# Shaping a minibinder around a hydrophobic loop

A phenylalanine on a target loop, ringed by binder side chains, is the landmark of this site. The target is a DUF2846 domain-containing protein from Pseudomonadota, and the binder is a helical miniprotein of 92 residues. The structures and effects described here come from computer prediction, with no binding measured.

Target sequence: MESLEKSNDAKQFSPPSDGSAGLYIYRDSFVGKALKKDIWIDGKCIGESAADVFFYEEVEGGKEHKISTESEFSPNDLMLKVEAGKNYFIEQFIKLGVFVGGAGVELVEEKEGKAAVSKLDLAKKGTCSE

Starting binder: SREERIRRVARRFLRILRRAAREEEDEELKEIIRKVYKNFRRNVRLNPGNEEGVIRDFLILEELVDDDDPRVRRLVERLIRNLRRVIREELN

This is the structural model for those sequences.
């Protein structure tokens, strides 16, 4: 019940706390859906993704932040400068082509991100496999 | 060239996926096709000159799909058959 309430609250896409930016990092995948992939922001573990979940994290506005995900091949980092009071949407996707089972992250447009996140579940933050 | 034909395989499969998503009446299956399309398209764009690797890895992952829903299994099987057919037509 509380996790559903928190998920529904996050899906209101309200402005983040004063001085902060909101980061929605989501995985909306069918390809490689059995794979779980770690997510980090600025080197801090956010959690291990599963298919069809999102994480919500607030970060300091007016700064550049690094969003990273699990892969053996660089680059897997998204460098993103954020403005306070805005929400940003980052899609985690399964990489193909070199090493099966890697992941990547990309910034997506707000409209696309809101539509995708609205269909997903808010994941609990946790520990990364490394 | 072989590289050009492989790129054509990727482009043809993207068109098949887009049509399949458009024509599918079941919203759950339609969404699956959209997810497959988005991932495949992104990986082709991010791997210029290695479309063959993208195609190979896609087949590996999708042949491992073990979904309890027989509709999903049949959809995946159909998509794999379509991709393999395009491969045969372009690269035989």
């Amino acid at each position: 019940m509380e996790s559903l309430e928190k998920s529904n609250d996050a899906k209101q896409f309200s402005p983040p706390s004063d001085g902060s930016a909101g980061l929605y990092i989501y995985r909306d995948s069918f390809v490689g859906k059995a794979l779980k992939k770690d997510i980090w922001i600025d080197g801090k573990c956010i959690g291990e993704s599963a298919a069809d979940v999102f994480f919500y994290e607030e970060v300091e506005g007016g700064k550049e932040h690094k969003i990273s995900t699990e892969s053996e091949f660089s680059p897997n980092d998204l460098m993103l400068k954020v403005e306070a009071g805005k929400n940003y949407f980052i899609e985690q996707f399964i990489k193909l082509g070199v090493f099966v089972g890697g992941a990547g992250v990309e910034l997506v447009e707000e409209k696309e991100g809101k539509a995708a996140v609205s269909k997903l579940d808010l994941a609990k933050k946790g520990t990364c496999s490394e | 060239s072989r590289e050009e034909r492989i790129r054509r395989v990727a482009r043809r499969f993207l068109r098949i996926l887009r049509r399949a998503a458009r024509e599918e009446e079941d919203e759950e299956l339609k969404e699956i096709i959209r997810k497959v399309y988005k991932n495949f398209r992104r990986n082709v764009r991010l791997n210029p000159g290695n479309e063959e690797g993208v195609i190979r890895d896609f087949l590996i992952l999708e042949e491992l799909v073990d979904d309890d829903d027989p509709r999903v299994r049949r959809l995946v099987e159909r998509l794999i058959r379509n991709l393999r057919r395009v491969i045969r037509e372009e690269l035989n």

The binder's second and third helices meet two largely hydrophobic target stretches, around Phe30 and Leu96, with acidic residues alongside. Each step makes changes to the baseline, the best binder so far, and is judged against it.

## 1. Ile32Lys and Asn39Leu

Binder Ile32 rests on target Phe30, while Asn39 touches target Val31 and hydrogen-bonds to the backbone of Ile94. What happens when the hydrophobic position turns charged and the polar one hydrophobic?

The variant is predicted to bind far more weakly and is dropped. Lys32 still meets Phe30, and Leu39 lies against Val31 and Ile94, but the hydrogen bond is gone. Binder Lys35 also loses its salt bridge to target Asp52, while binder Lys38 gains one to Glu112. The missing hydrogen bond or the charge beside an aromatic ring could be responsible.

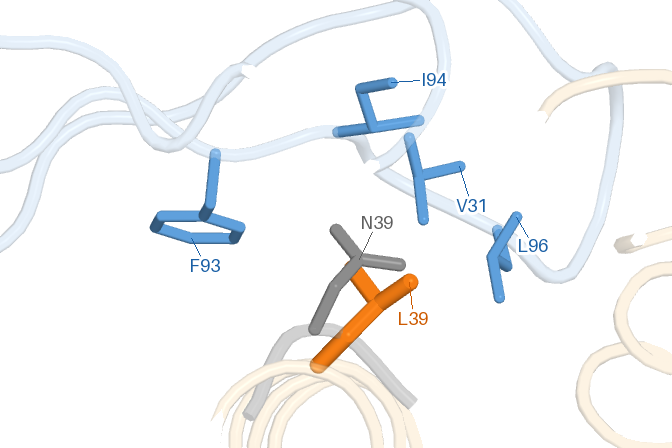
Asn39Leu near target Val31, Phe93, Ile94 and Leu96, with the old side chain gray, the new one orange and target residues blue. Each close-up shows one of several predicted models, with close polar atoms joined by dashes; the text counts only contacts that most of the models share.

## 2. Lys35Asn, Asn43Asp and Asp57Leu

Binder Lys35 pairs with target Asp28 and Asp52. Asn43 hydrogen-bonds to the target backbone at Ile94 and Leu96, and Asp57 does so at Gly97. Can these polar roles be rearranged?

The changes are expected to hurt badly, and the baseline stays. No reliable complex emerges, so new contacts are unknown. Plausibly, the salt bridges and backbone bonds are missed: asparagine has no charge, and leucine's side chain cannot hydrogen-bond.

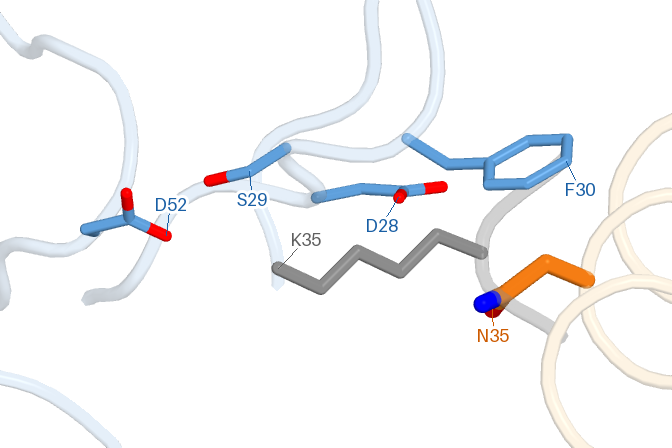
Lys35Asn beside target Asp28, Ser29, Phe30 and Asp52.

## 3. Asn39Asp and Asn50Asp

These binder asparagines bond to the target backbone at Ile94 and Gly97, respectively. Will an acid of nearly identical shape serve?

Binding is predicted to be much worse, with no dependable placement of the binder, so both asparagines remain. An amide can donate hydrogen bonds, whereas a carboxylate only accepts them and is costly to bury, which may explain the result.

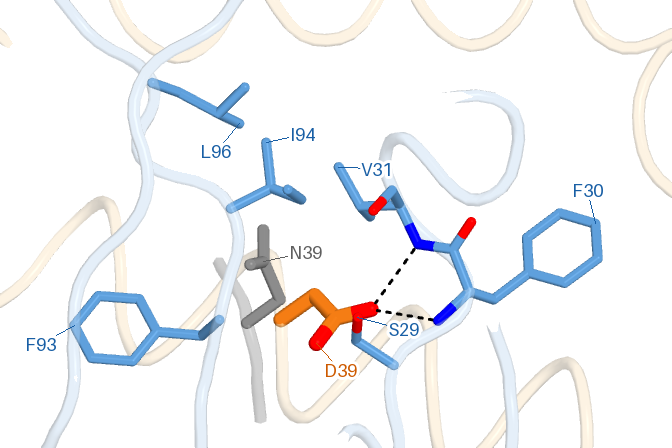
Asn39Asp among target Ser29, Phe30, Val31, Phe93, Ile94 and Leu96.

## 4. Lys35Phe and Arg42His

Besides its salt bridges, binder Lys35 touches target Phe30. Arg42 lies on target Phe93 and pairs with Glu91 and Glu106. Can rings replace these long, charged side chains?

The pair is computed to be strongly unfavorable and is set aside. The docking is uncertain, but both changes remove positive charge facing target acids, a loss that ring packing probably cannot repay.

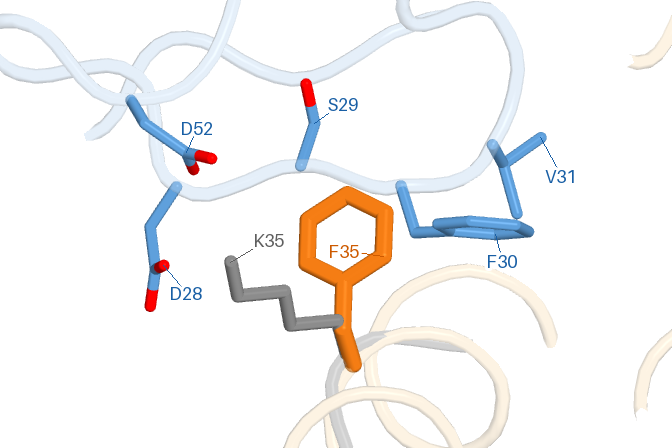
Lys35Phe near target Asp28, Phe30 and Asp52, with the variant overlaid on the earlier design's pose.

## 5. Asn50Thr, Asp67Leu and Val72Pro

In the binder's loops, Asn50 bonds to target Gly97 and Asp67 pairs with target Lys33. Val72, in the fourth helix, touches target Phe30. How do changes at these outlying positions fare?

They are predicted to impair binding severely, leaving no credible pose, and none is kept. Proline may distort the helix, leucine cannot form the salt bridge, and threonine may fall short of the target backbone.

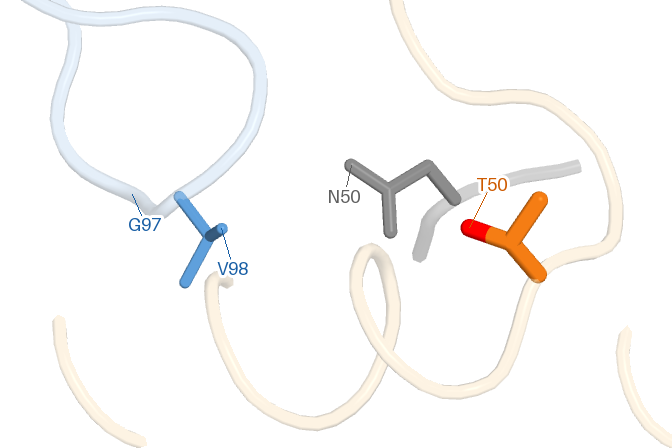
Asn50Thr next to target Gly97 and Val98.

## 6. Val36Leu, Leu46Arg and Val65Thr

Binder Val36 contacts target Phe30 and Val31, Leu46 contacts Phe93, and Val65 contacts Phe30. What comes of varying size and polarity across these hydrophobic positions?

This variant is predicted to bind far worse and is discarded. Its position on the target is unresolved. Leucine might crowd the Phe30 region, or arginine might cover Phe93 poorly, but the effects cannot be separated.

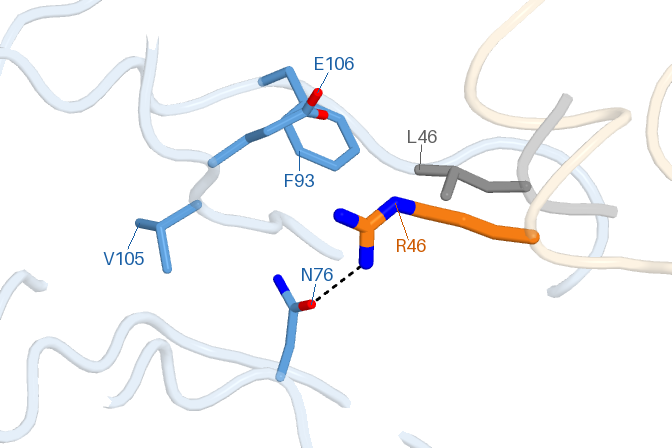
Leu46Arg with target Asn76, Phe93, Val105 and Glu106.

## 7. Asn43Ser, Asp57Asn and Val65Ala

Binder Asn43 and Asp57 both touch target Leu96 and bond to its loop's backbone, while Val65 borders target Phe30. Is there room for smaller or uncharged substitutes?

A large loss of binding is predicted, without a trustworthy complex, and the baseline holds. Serine and alanine may leave gaps, and asparagine may accept a backbone hydrogen bond less well than aspartate.

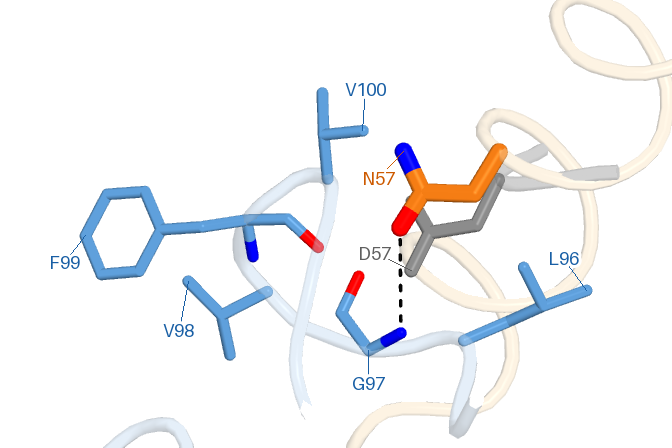
Asp57Asn beside the target loop from Leu96 to Val100.

## 8. Leu46Phe, Glu62Gln and Val72Leu

Binder Leu46 sits on target Phe93, Glu62 on Phe30 and Val31, and Val72 on Phe30. What do two larger side chains and one less charge bring?

Together they are expected to hurt greatly and are rejected. With no convincing pose to inspect, crowding at position 46 or 72 is only a guess.

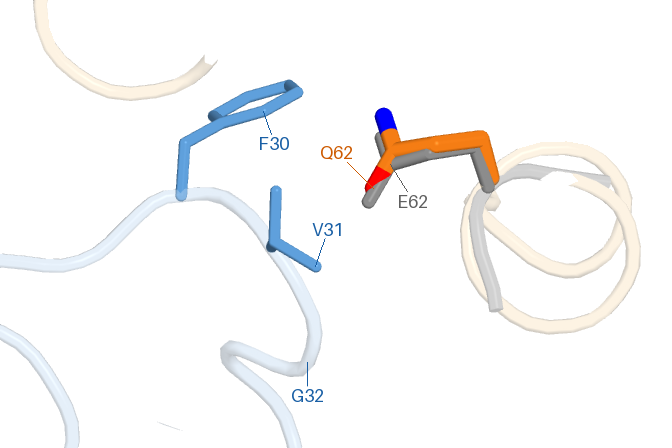
Glu62Gln near target Phe30, Val31 and Gly32.

## 9. Val36Ile, Arg42Lys and Glu62Phe

Binder Val36 and Glu62 both touch target Phe30 and Val31, and Arg42 bridges target Glu91 and Glu106. How does an aromatic ring fare alongside two conservative changes?

Predicted binding is about the same, so the baseline is retained. Lys42 keeps the salt bridges and the Phe93 contact, suggesting that either long cation serves. Phe62 meets Phe30 and Val31, but binder Ile36 and Phe58 lose touch with Val31. Gains and losses may cancel.

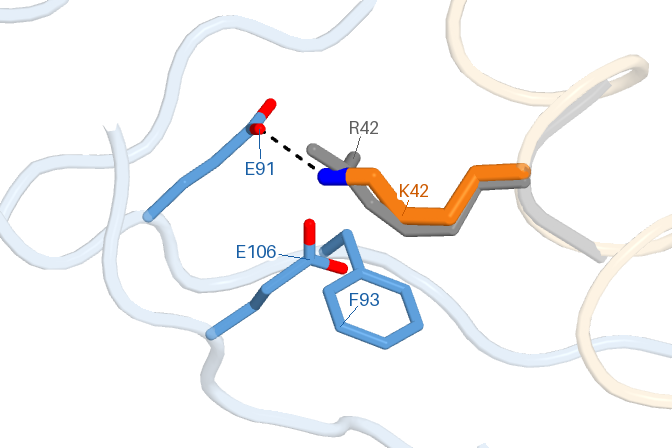
Arg42Lys with target Glu91, Phe93 and Glu106.

## 10. Asn39Ala, Asn50Thr and Gly53Ala

Binder Asn39 and Asn50 bond to the target backbone, and Gly53 only grazes target Gly97. Does the interface need those amides, or the space that glycine leaves?

The variant is predicted to bind much more weakly, its placement is doubtful, and it goes no further. Lost hydrogen bonds are a plausible cause, though the methyl group added at 53 could also obstruct the target loop.

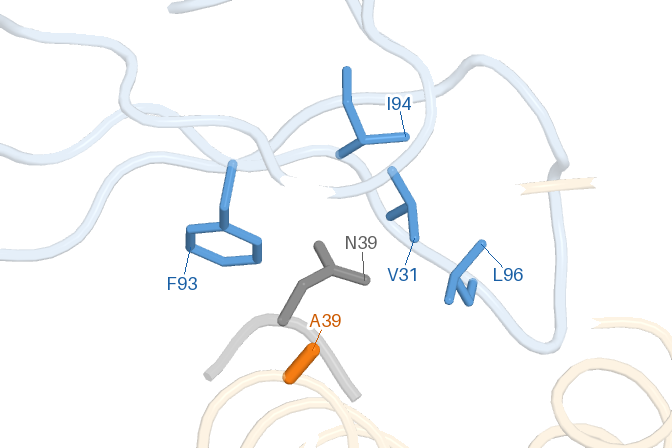
Asn39Ala near target Val31, Phe93, Ile94 and Leu96.

## 11. Val54Ile, Phe58Tyr and Asp67Asn

Binder Val54 touches target Leu96, Phe58 spans Val31 and Leu96, and Asp67 pairs with Lys33. What follows from three modest chemical changes?

The combination is computed to be highly unfavorable and is not adopted. No secure pose is found. Tyrosine may push a hydroxyl into a hydrophobic space, and asparagine gives up the charge pairing.

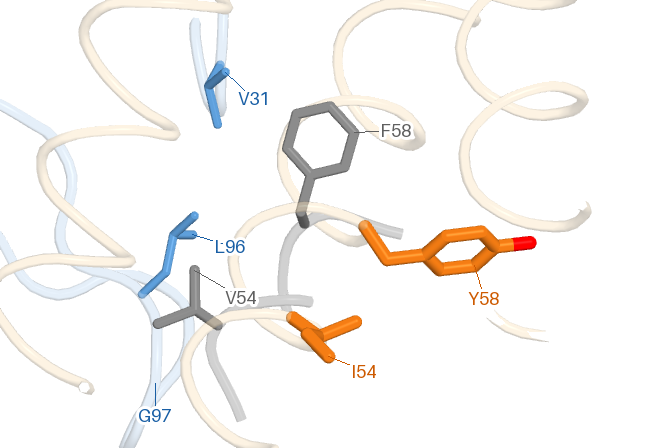
Phe58Tyr and Val54Ile near target Val31, Leu96 and Gly97, with the variant overlaid on the earlier design's pose.

## 12. Asn39Gln and Glu62Phe

Binder Asn39 bonds to the backbone of target Ile94, and Glu62 lies against target Phe30 and Val31. What about a longer amide together with the aromatic ring?

This pair is predicted to improve binding and becomes the baseline. Gln39 switches target loops, bonding to the backbone of Phe30 and Val31 and touching Ser29. Phe62 covers Phe30 and Val31. Elsewhere, binder Arg56 bonds to target Gly97, Ile60 reaches Val100, and Leu61 reaches Val31.

The longer amide likely anchors the Phe30 loop while the ring supplies a better-matched surface. Phe62 brought no net gain in step 9, which hints at a role for glutamine, but neither change is tested alone.

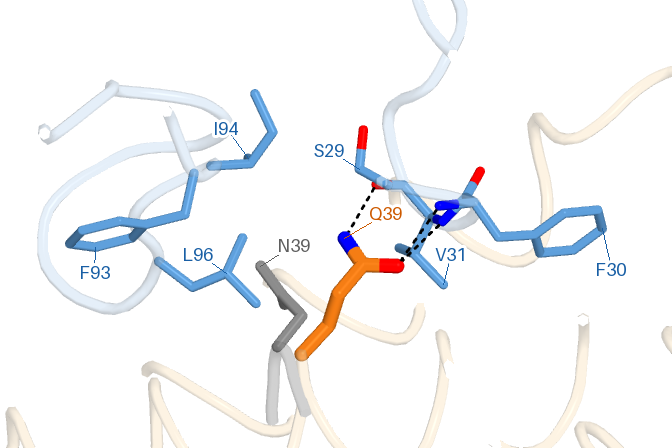
Asn39Gln among target Ser29, Phe30, Val31, Phe93, Ile94 and Leu96.

## 13. Glu31Lys, Gln39Leu and Asp57Glu

Binder Glu31 pairs with target Lys119 but sits near the like-charged Asp28. Gln39 and Asp57 each bond to target backbone. How does a charge reversal fare with a hydrophobic swap and a longer acid?

Binding is predicted to be far worse, and the baseline stands. The pose is unreliable, but leucine cannot make glutamine's hydrogen bonds, and glutamate may overshoot Gly97. Lys31 could also trade one repulsion for another.

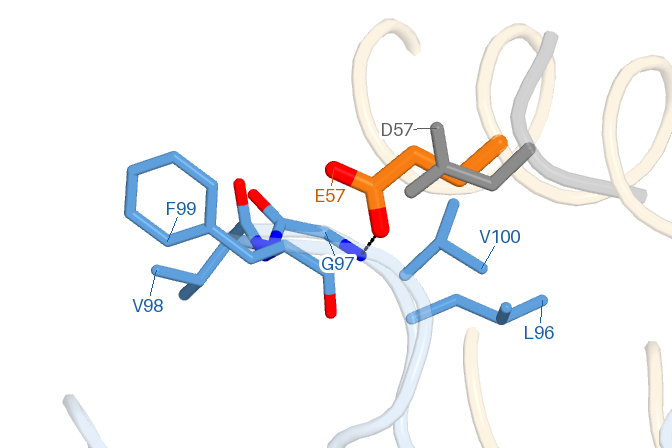
Asp57Glu beside the target loop from Leu96 to Val100.

## 14. Arg2Tyr and Glu4Arg

Both positions lie in the binder's first helix and make no lasting target contact. Can they matter from there?

Predicted binding is essentially unchanged, and neither change is kept. The new side chains also stay clear of the target, consistent with the neutral result.

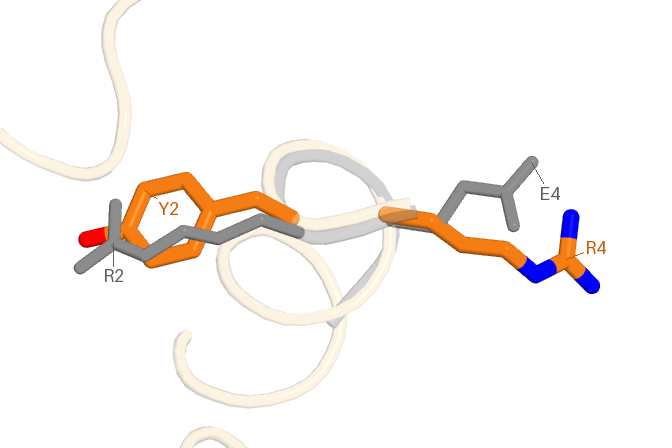
Arg2Tyr and Glu4Arg, with no target residue near enough to draw.

## 15. Asn43Arg, Asn47Gln and Val76Ala

Binder Asn43 and Asn47 both bond to the backbone of target Leu96, and Val76 touches target Phe30. Does greater reach suit these polar positions when the valine is trimmed?

The changes are expected to hurt substantially and are abandoned. No well-defined complex results. Longer side chains may misplace the hydrogen bonds, while alanine may open a gap beside Phe30.

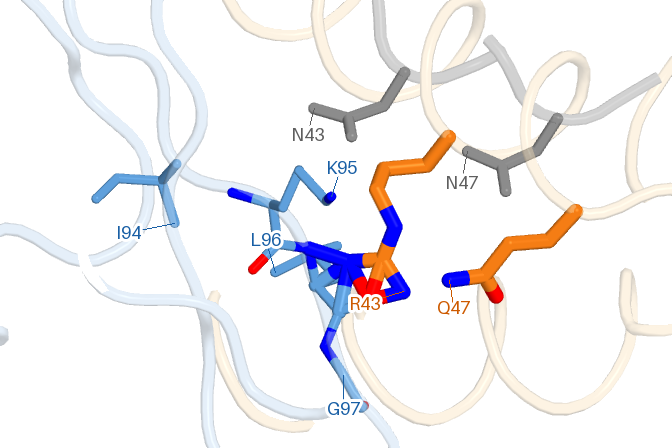
Asn43Arg and Asn47Gln near target Ile94, Lys95, Leu96 and Gly97.

## 16. Arg2Tyr, Glu3Arg and Leu64Ala

None of these binder residues, two in the first helix and one in the third, steadily touches the target. What does this set do?

It is predicted to bind more tightly, and all three changes enter the baseline. The replacements make no steady target contact either, so contacts offer no explanation. An effect on the binder's own fold is possible.

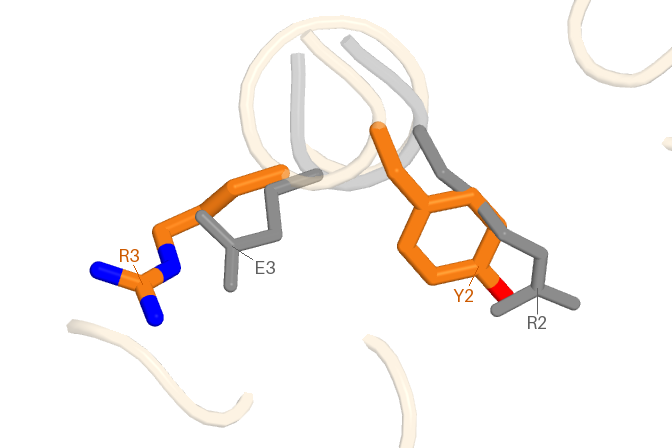
Arg2Tyr and Glu3Arg, with no target residue close enough to show.

## 17. Arg41Lys, Val54Ile and Val65Thr

Binder Arg41 has no regular target partner, Val54 touches target Leu96, and Val65 touches target Phe30. How do these close substitutions work together?

They are computed to be favorable and are carried forward. Ile54 and Thr65 keep the same partners, and Lys41 still has none. Binder Arg45 gains a salt bridge to target Glu106, while Asn47 loses its bond to Leu96. Fuller packing by isoleucine or the new bridge may contribute. Since Thr65 and Ile54 are accommodated here, their companions probably account for the losses in steps 6 and 11.

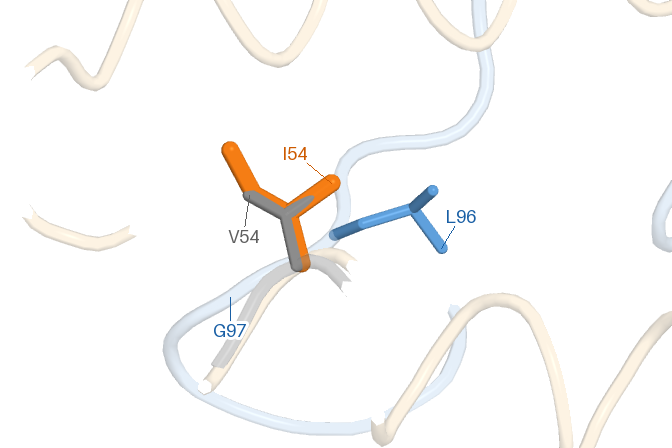
Val54Ile against target Leu96 and Gly97.

## 18. Glu31Pro, Phe58Lys and Phe62Trp

Binder Glu31 pairs with target Lys119, while Phe58 and Phe62 cover target Val31 and, respectively, Leu96 and Phe30. Can these positions take a proline, a charge and a larger ring?

The set is predicted to impair binding sharply and is left out. The binding mode is uncertain, but lysine would place charge between hydrophobic residues, proline could disrupt the second helix, and tryptophan may be too large.

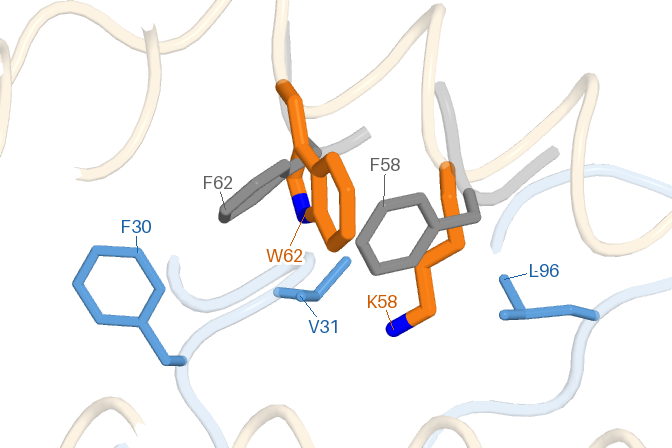
Phe58Lys and Phe62Trp near target Phe30, Val31 and Leu96, with the variant overlaid on the earlier design's pose.

## What this target wants

The best design comes from step 17. It carries Arg2Tyr, Glu3Arg, Asn39Gln, Arg41Lys, Val54Ile, Glu62Phe, Leu64Ala and Val65Thr, and is predicted to bind far better than the starting binder, with a confidently modelled interface.

Final binder: SYRERIRRVARRFLRILRRAAREEEDEELKEIIRKVYKQFKRNVRLNPGNEEGIIRDFLILFEATDDDDPRVRRLVERLIRNLRRVIREELN

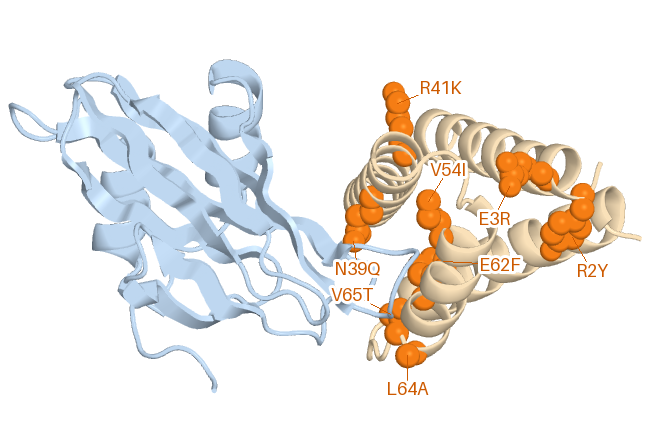
The final complex, with the target pale blue, the binder pale orange and side chains that differ from the start as orange spheres.

The predictions favor a close-fitting, largely hydrophobic cradle for target Phe30, built from binder Ile32, Val36, Phe62, Val72 and Val76, with threonine tolerated at 65. Binder Ile54, Phe58, Ile60 and Leu61 extend the cover across target Val31, Leu96 and Val100, and Leu46 rests on Phe93.

They also favor polar side chains of the appropriate length against the target's loop backbones: glutamine at binder position 39, asparagine at 43 and 50, and aspartate at 57. Long cations at 35, 38, 42 and 45 complement target Asp28, Asp52, Glu91 and Glu106, while binder Glu31 and Asp67 meet target Lys119 and Lys33.

The models disfavor designs that strip out these hydrogen bonds or salt bridges, put charge into the hydrophobic cradle, or place proline in the contacting helices. Because every step combines changes, these preferences are better supported as a pattern than at any single position.